# Substitutions in an antibody Fv against a streptococcal DUF4325 protein

The target, a DUF4325 domain-containing protein from Streptococcus: MEIVNVKEVIGSKLATSSDKGLLLYKILVEKVSNKEPVTVDFSDIKTVIPSFTNKAFGKLFDVINLTEYKDLIRYNEDINELFMDCINYSIENSTTKREQYKAEMNKMYQEIEEQNA

The starting antibody Fv: VH: EVQLVESGGGLVQPGGSLRLSCAASGFYIQLRATNWVRQAPGKGLEWVGEIGNDGTGGTTHYAESVKGRFTISRDDSKNSLYLQMNSLKTEDTAVYYCARKGFSLTVPPPGGKGSSPWGQGTTVTVSS VL: DIVMTQTPLSLSVTPGQPASISCKSSQSLLNIFGYIALNWVLQKPGQSPQRLIYEASKRASGVPDRFSGSGSGTDFTLKISRVEAEDVGVYYCMQEYSPLTFGQGTKLEIK

A model of the two together, with the target as the first chain:
């Protein structure tokens, strides 16, 4: 399992900007595209906010689904709960909006089919 | 450690108003949906309303029994949730809890994994 | 609204014996991500509610392994393999698929 150290990738203890999120995203998207499992290590990171996690993790769902994410991405065992909240918020927000759109379209087509039957 | 602490309860006459507070620590209130739940004396738990996370735009939803009288708001800078209760009725007498809603994902956070903590409650008594 | 129906509403159990509580939802609690939005909550006498089980079967932190949950879809069960005196209280199933709704509660007492 390869380890990706966030502090080394972004050159800072502060994971607080979308630009830094893109730096991590570029590494992670290569790993998940190659089906390579990775542990994302937040050791020595002091702060994480959603602008970072939206880019680093939310954006991954342009190319993977939730099953692939659960198979490929791990975190250091001592990761701060606040950081995981930001990560999970970004993933849920990204994936929920896509699935809500699909559900609305499917409902619309079912209603059309019922009217035409 | 994740904690929720309710305050602002008290004795009020029917038709009066009261504002409850819920102070959060150990997590950012704007990242999670948060609920108000109440329990009348000797009764079960009853949902009062919720405010969604920032991803939903902080949308609010209310039980039919309080709609139009109660308003939920959030102050991210104080990491706090509020329940403004107007036009109070005797049937609003209860212990009021705030409770954090879980994410729909299956990757739990460490320490408080899968936790949906509840506060200790604050008591509202509506009587003449 | 999703209606949650608990049975039984009251249990009286000899210490050391098992207990089982059933909860049925009026619609599936499984979301499109595979998350089962069913929780079990215990309210001990004089205390605030506390979560025992999340995602139908996962124990919350600090919950003894004598508590187990099962089920998916609409039928859920909470089991206590060996009831202890500290287990007295009211048990609620709660769904978080939509705005929260609760079962009526099951009061567990020691015989």

The site is mostly helical and centres on target residues E81 to E99, where acidic D85 and E92 lie among L82, M84, N88, Y89 and I91. The heavy-chain loops make most of the contacts, helped by light-chain CDR-L1. Numbering is sequential along each chain.

All structures and binding effects here come from computation, not experiment. Each trial alters the working design, the best so far, and is compared with it.

## Trial 1

Problem: Heavy-chain N53 in CDR-H2 rests against target Y89, and heavy-chain S104 in CDR-H3 hydrogen-bonds to target E92. What do N53L and S104D do together?

Solution: Predicted affinity decreases, so the starting design stays. No reliable pose emerges. Aspartate may repel target E92, but its effect cannot be separated from the leucine's.

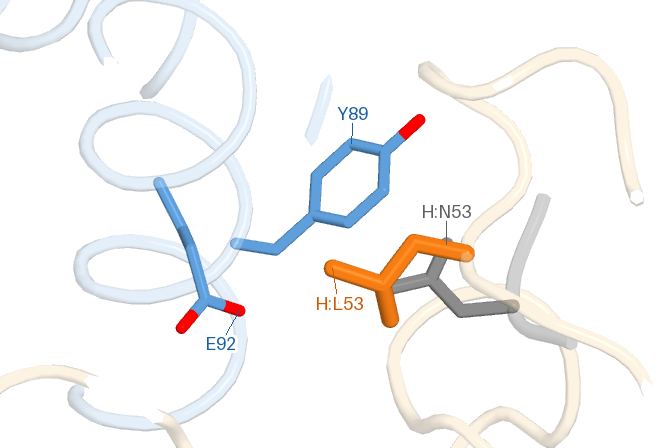
Heavy-chain N53L beside target Y89 and E92, with the old side chain gray, the new one orange and target residues blue. Here and below, any dashes link polar atoms that lie close in one sampled model; the text follows the consensus of the predictions, so the two can differ.

## Trial 2

Problem: In CDR-H1, heavy-chain F27 grazes target L82 and D85, while heavy-chain L31 packs against target D85, C86 and Y89. How does F27W with L31G fare?

Solution: The pair is expected to reduce affinity greatly and is dropped. The binding geometry is uncertain. Lost leucine packing is a plausible cause, though the bulkier tryptophan may contribute.

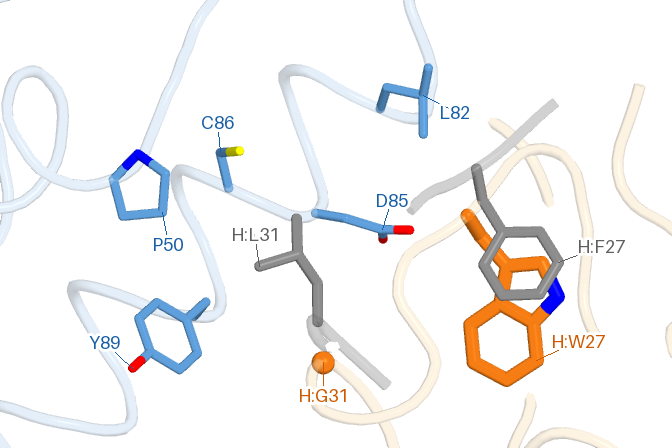
Heavy-chain F27W and L31G with target P50, L82, D85, C86 and Y89.

## Trial 3

Problem: Heavy-chain R32 in CDR-H1 forms a salt bridge with target D85; heavy-chain G112 in CDR-H3 has no consistent contact. What follows from R32F and G112Y?

Solution: Predicted affinity increases greatly, and both enter the working design. The pose shifts, with F32 lying against target D85 and Y112 still lacking a stable partner. Aromatic packing may serve better than an ion pair that must shed water, but neither substitution is tested alone.

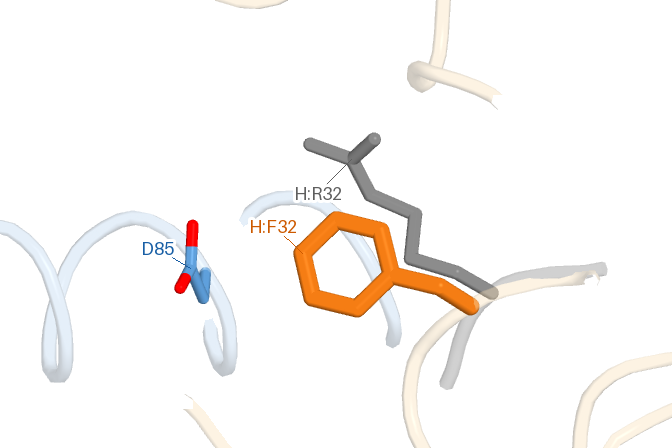
Heavy-chain R32F at target D85, with the old binder overlaid on the new pose.

## Trial 4

Problem: Heavy-chain Y28 in CDR-H1 leans on target L82. Does Y28W make a difference?

Solution: Predicted affinity is essentially unchanged, and tyrosine stays. In a shifted pose, tryptophan meets target I49 and C86, apparently trading one hydrophobic patch for another of similar value.

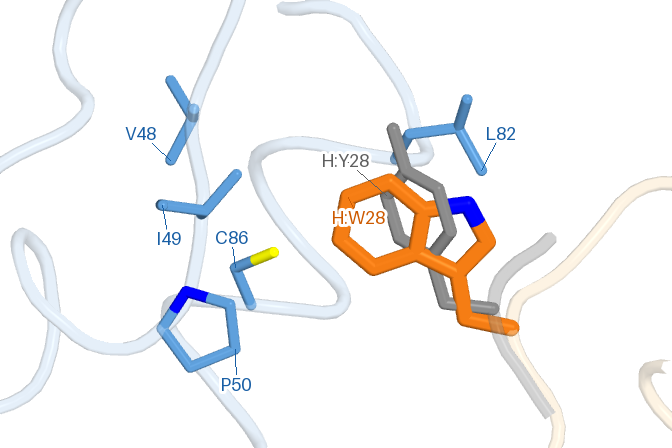
Heavy-chain Y28W among target V48, I49, P50, L82 and C86.

## Trial 5

Problem: Heavy-chain F103 in CDR-H3 covers target D85, N88, Y89 and E92; light-chain Y97 in CDR-L3 makes no lasting contact. What about F103W with Y97H?

Solution: Expected affinity stays about level, so neither is kept. Tryptophan covers the same residues and histidine remains unengaged. The pose moves, bringing heavy-chain P110 against target E77. The larger ring seems to add little, although opposing effects could cancel.

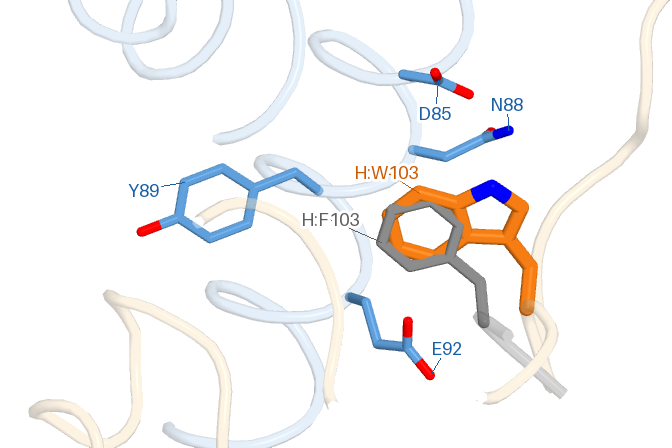
Heavy-chain F103W with target D85, N88, Y89 and E92.

## Trial 6

Problem: Heavy-chain T106 in CDR-H3 hydrogen-bonds to target E92. What does T106E do?

Solution: Predicted affinity decreases sharply, and threonine is retained. Glutamate finds no steady partner, the pose shifts, and heavy-chain F103 leaves target N88, Y89 and E92. Replacing a hydrogen-bond donor with a negative charge probably drives the loop away from target E92.

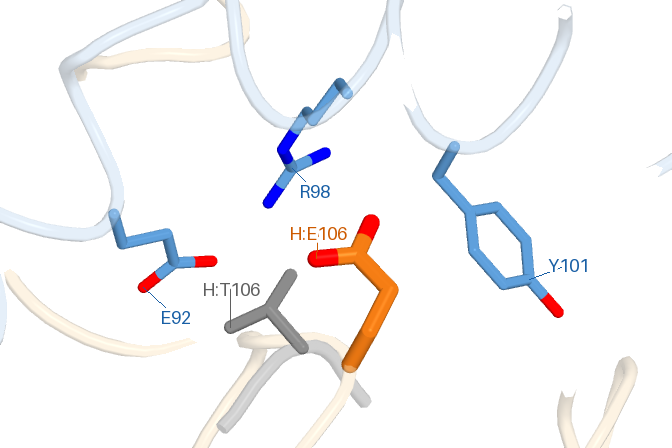
Heavy-chain T106E with target E92, R98 and Y101.

## Trial 7

Problem: Heavy-chain T34 in CDR-H1 has no regular target contact, and heavy-chain P109 in CDR-H3 now touches target N88. How do T34M and P109S fare?

Solution: They are expected to enhance affinity, and both are carried forward. In the new pose, serine sits against target M84, heavy-chain L105 reaches target I91, and heavy-chain T106 and P108 engage target K70. Removing proline's constraint may let the loop settle, though methionine could also act indirectly.

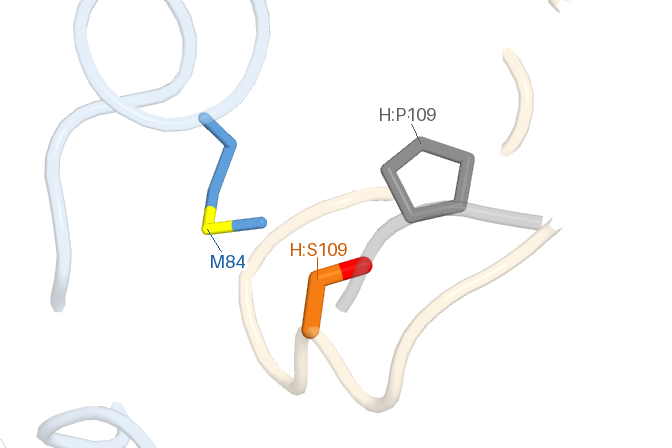
Heavy-chain P109S near target M84, with the old binder overlaid on the new pose.

## Trial 8

Problem: Heavy-chain L31 contacts target D85, C86 and Y89, while heavy-chain L105 in CDR-H3 contacts target I91 and E92. What happens with L31N and L105I?

Solution: A large decrease in predicted affinity rules the pair out. Asparagine keeps only target Y89, and isoleucine meets target L66 and I91. The pose shifts, and heavy-chain T106 loses its backbone hydrogen bond to target K70. A polar residue probably replaces L31 poorly, but isoleucine may share the blame.

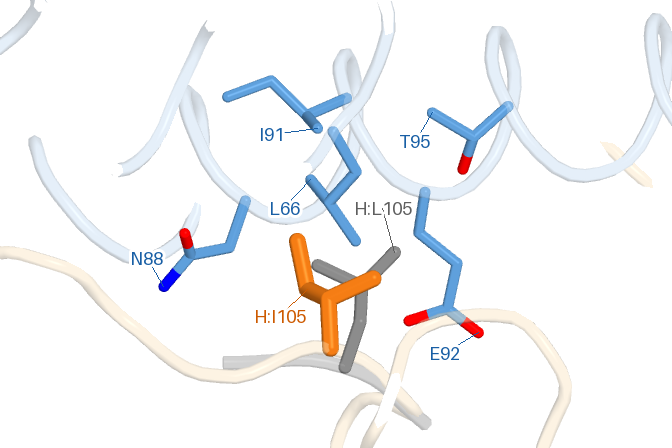
Heavy-chain L105I among target L66, N88, I91, E92 and T95.

## Trial 9

Problem: Heavy-chain L105 lies against target I91 and E92. What is the effect of L105V?

Solution: Predicted affinity increases, and valine joins the working design. It touches target L66 and E92. Heavy-chain N53 gains a hydrogen bond to target E92, while target N88 gains packing from heavy-chain T106 and a backbone hydrogen bond from heavy-chain V107. The shorter side chain plausibly lets these residues seat more closely.

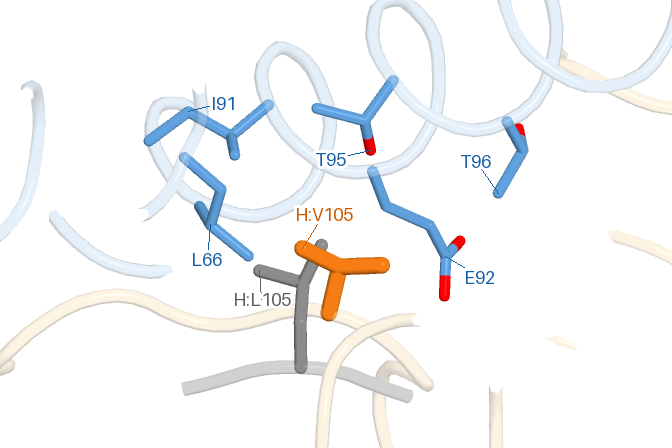
Heavy-chain L105V among target L66, I91, E92, T95 and T96.

## Trial 10

Problem: Heavy-chain T106 now rests on target N88, and light-chain I32 in CDR-L1 on target E99. What do T106F and I32Q bring?

Solution: Modelled affinity hardly changes, and neither is adopted. Both positions keep their partners. Elsewhere contacts are exchanged, with heavy-chain S109 hydrogen-bonding to target E81 instead of N88. Tolerance of phenylalanine suggests that the earlier glutamate suffers from charge more than size.

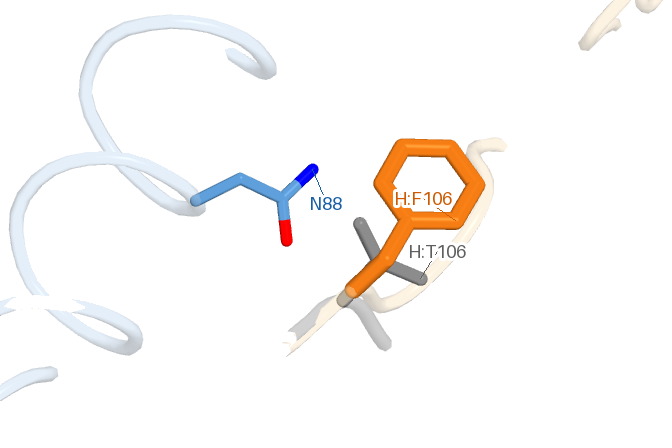
Heavy-chain T106F beside target N88.

## Trial 11

Problem: Heavy-chain V107 in CDR-H3 packs against target Y69 and I91 and makes a backbone hydrogen bond to target N88. How does V107F compare?

Solution: It is expected to reduce affinity, so valine stays. The ring touches target N88 and I91 but loses Y69 and the backbone bond. Heavy-chain N53 and S109 also lose hydrogen bonds, although heavy-chain T106 regains one. The added bulk likely unsettles the loop.

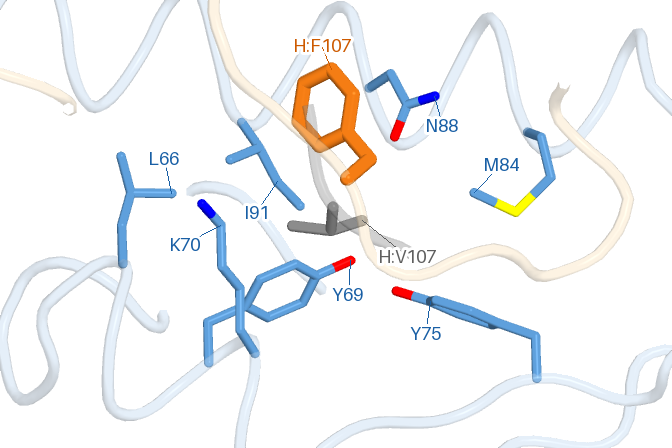
Heavy-chain V107F with target residues including Y69, K70, N88 and I91.

## Trial 12

Problem: Heavy-chain F27 brushes target L82 and D85, and heavy-chain V105 meets target L66 and E92. What results from F27Y with V105L?

Solution: Predicted affinity decreases, leaving the working design as it is. Tyrosine remains peripheral. Leucine adds target I91, yet heavy-chain N53 and S109 lose their hydrogen bonds to target E92 and N88. This fits the preference for valine in trial 9, though tyrosine may also matter.

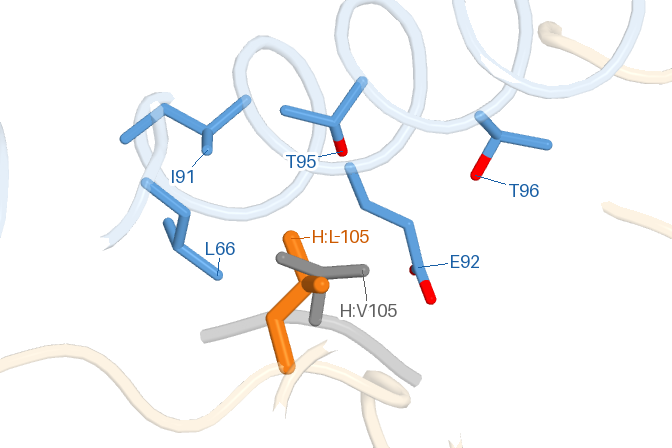
Heavy-chain V105L among target L66, I91, E92, T95 and T96.

## Trial 13

Problem: Heavy-chain D54 in CDR-H2 abuts target Y89, and heavy-chain P110 in CDR-H3 lies on target Y75, E77 and I79. What about D54F with P110E?

Solution: Computed affinity decreases, and both are discarded. Phenylalanine only skims target Y89, while glutamate sits close to target E77 and loses Y75 and I79. Charge repulsion is a likely factor, alongside poorer packing at either position.

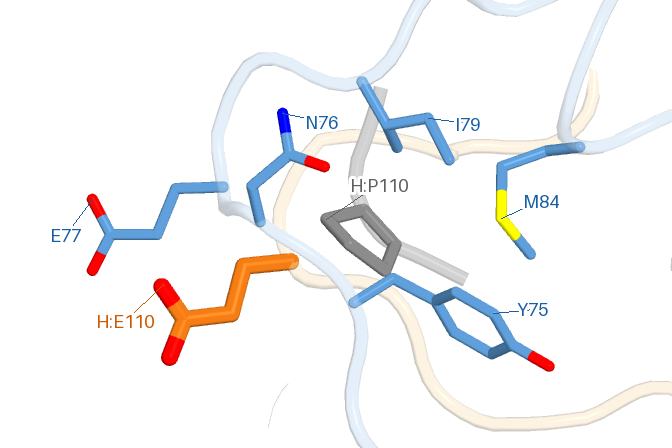
Heavy-chain P110E with target Y75, N76, E77, I79 and M84.

## Trial 14

Problem: Heavy-chain F103 spans target D85, N88, Y89 and E92. What does F103W do alone in the present working design?

Solution: Predicted affinity decreases, so phenylalanine remains. Tryptophan keeps the same partners, but heavy-chain N53 loses its bond to target E92 and light-chain F33 leaves target T96. The larger ring may displace other contacts. The contrast with trial 5 could reflect the altered background or the absence of light-chain Y97H.

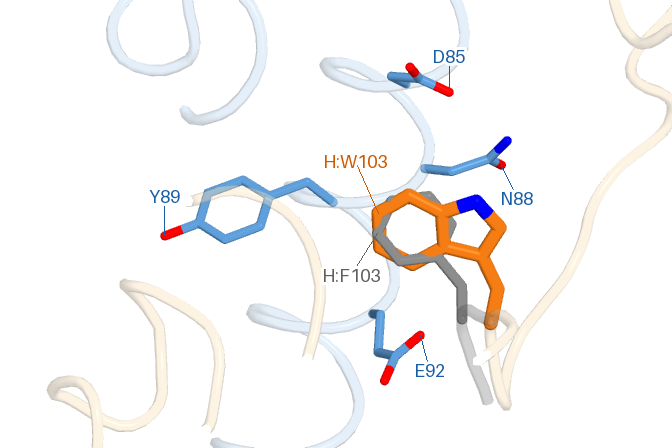
Heavy-chain F103W beside target D85, N88, Y89 and E92.

## Trial 15

Problem: Heavy-chain F27 lightly touches target L82 and D85; heavy-chain N53 rests on target Y89 and hydrogen-bonds to target E92. How do F27I and N53Y fare?

Solution: They are expected to reduce affinity substantially and are not kept. Isoleucine stays marginal, and tyrosine retains target Y89 but not the bond to E92. Heavy-chain D54 and G55 lose target Y89, while heavy-chain R100 gains a salt bridge to target D85. Crowding of CDR-H2 is plausible, though neither substitution is isolated.

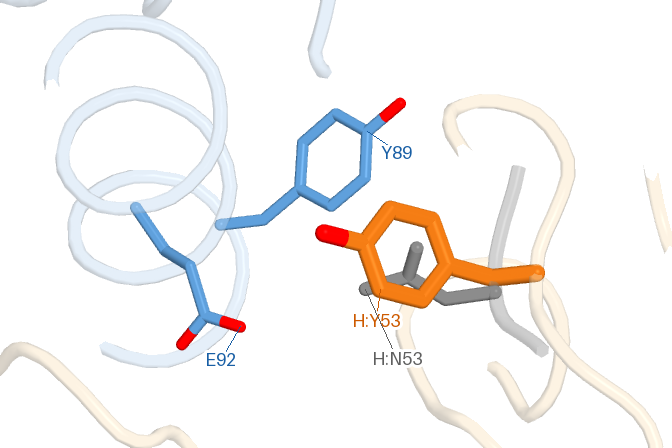
Heavy-chain N53Y beside target Y89 and E92.

## Trial 16

Problem: Heavy-chain L31 sits against target D85, C86 and Y89. What does L31G do by itself?

Solution: Predicted affinity decreases greatly, and leucine stays. Glycine scarcely reaches target P50 and Y89. Despite some new contacts elsewhere, heavy-chain N53 loses its bond to target E92 and heavy-chain D54 leaves target Y89. Leucine appears to anchor this region, consistent with trials 2 and 8.

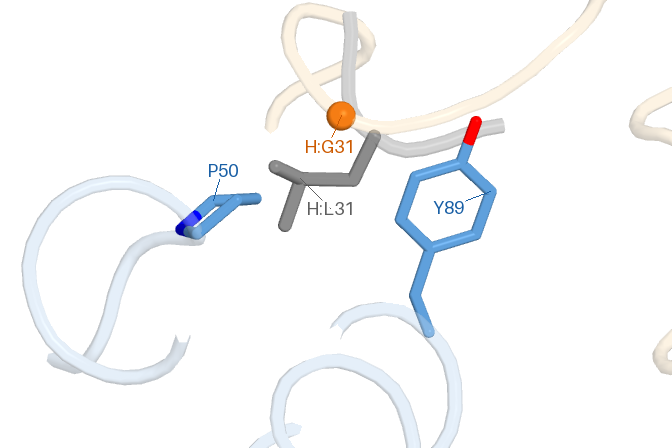
Heavy-chain L31G near target P50 and Y89, with the old binder overlaid on the new pose.

## The resulting design and the target's preferences

The best design overall comes from trial 9: VH: EVQLVESGGGLVQPGGSLRLSCAASGFYIQLFAMNWVRQAPGKGLEWVGEIGNDGTGGTTHYAESVKGRFTISRDDSKNSLYLQMNSLKTEDTAVYYCARKGFSVTVPSPGYKGSSPWGQGTTVTVSS VL: DIVMTQTPLSLSVTPGQPASISCKSSQSLLNIFGYIALNWVLQKPGQSPQRLIYEASKRASGVPDRFSGSGSGTDFTLKISRVEAEDVGVYYCMQEYSPLTFGQGTKLEIK

It carries heavy-chain R32F, T34M, L105V, P109S and G112Y. Its predicted affinity is far above that of the start, and its interface is modelled with confidence. Heavy-chain Y112, initially without a partner, here packs against target E81 and M84 and hydrogen-bonds to target D85, N88 and the M84 backbone.

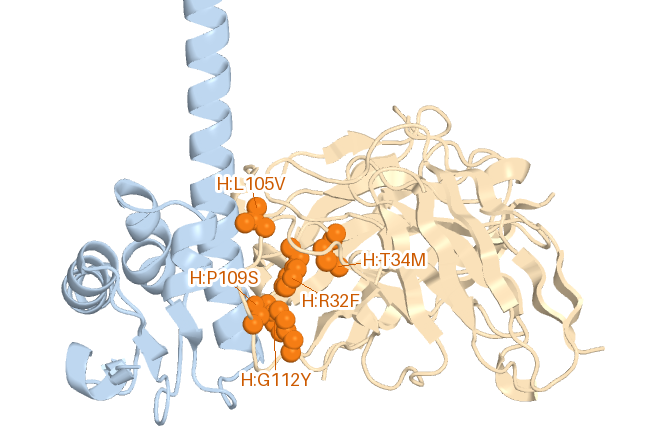
The final complex, with the target pale blue, the binder pale orange and side chains that differ from the start as orange spheres.

The predictions favor hydrophobic cover of the target helix from D85 to E92, supplied by heavy-chain L31 and F103, with aromatic F32 and Y112 supported as a pair. They favor compact valines at heavy-chain 105 and 107, facing target L66, Y69 and I91. Small polar heavy-chain residues supply hydrogen bonds: N53 and S104 to target E92, and S109, favored together with M34, to target N88. Heavy-chain P110 and light-chain I32 and F33 cover the edges.

The predictions argue against removing the heavy-chain L31 side chain or enlarging heavy-chain 103, 105, 107 and probably 53. They also disfavor acidic residues facing target E92 or E77, most clearly at heavy-chain 106 and, from paired substitutions, at 104 and 110.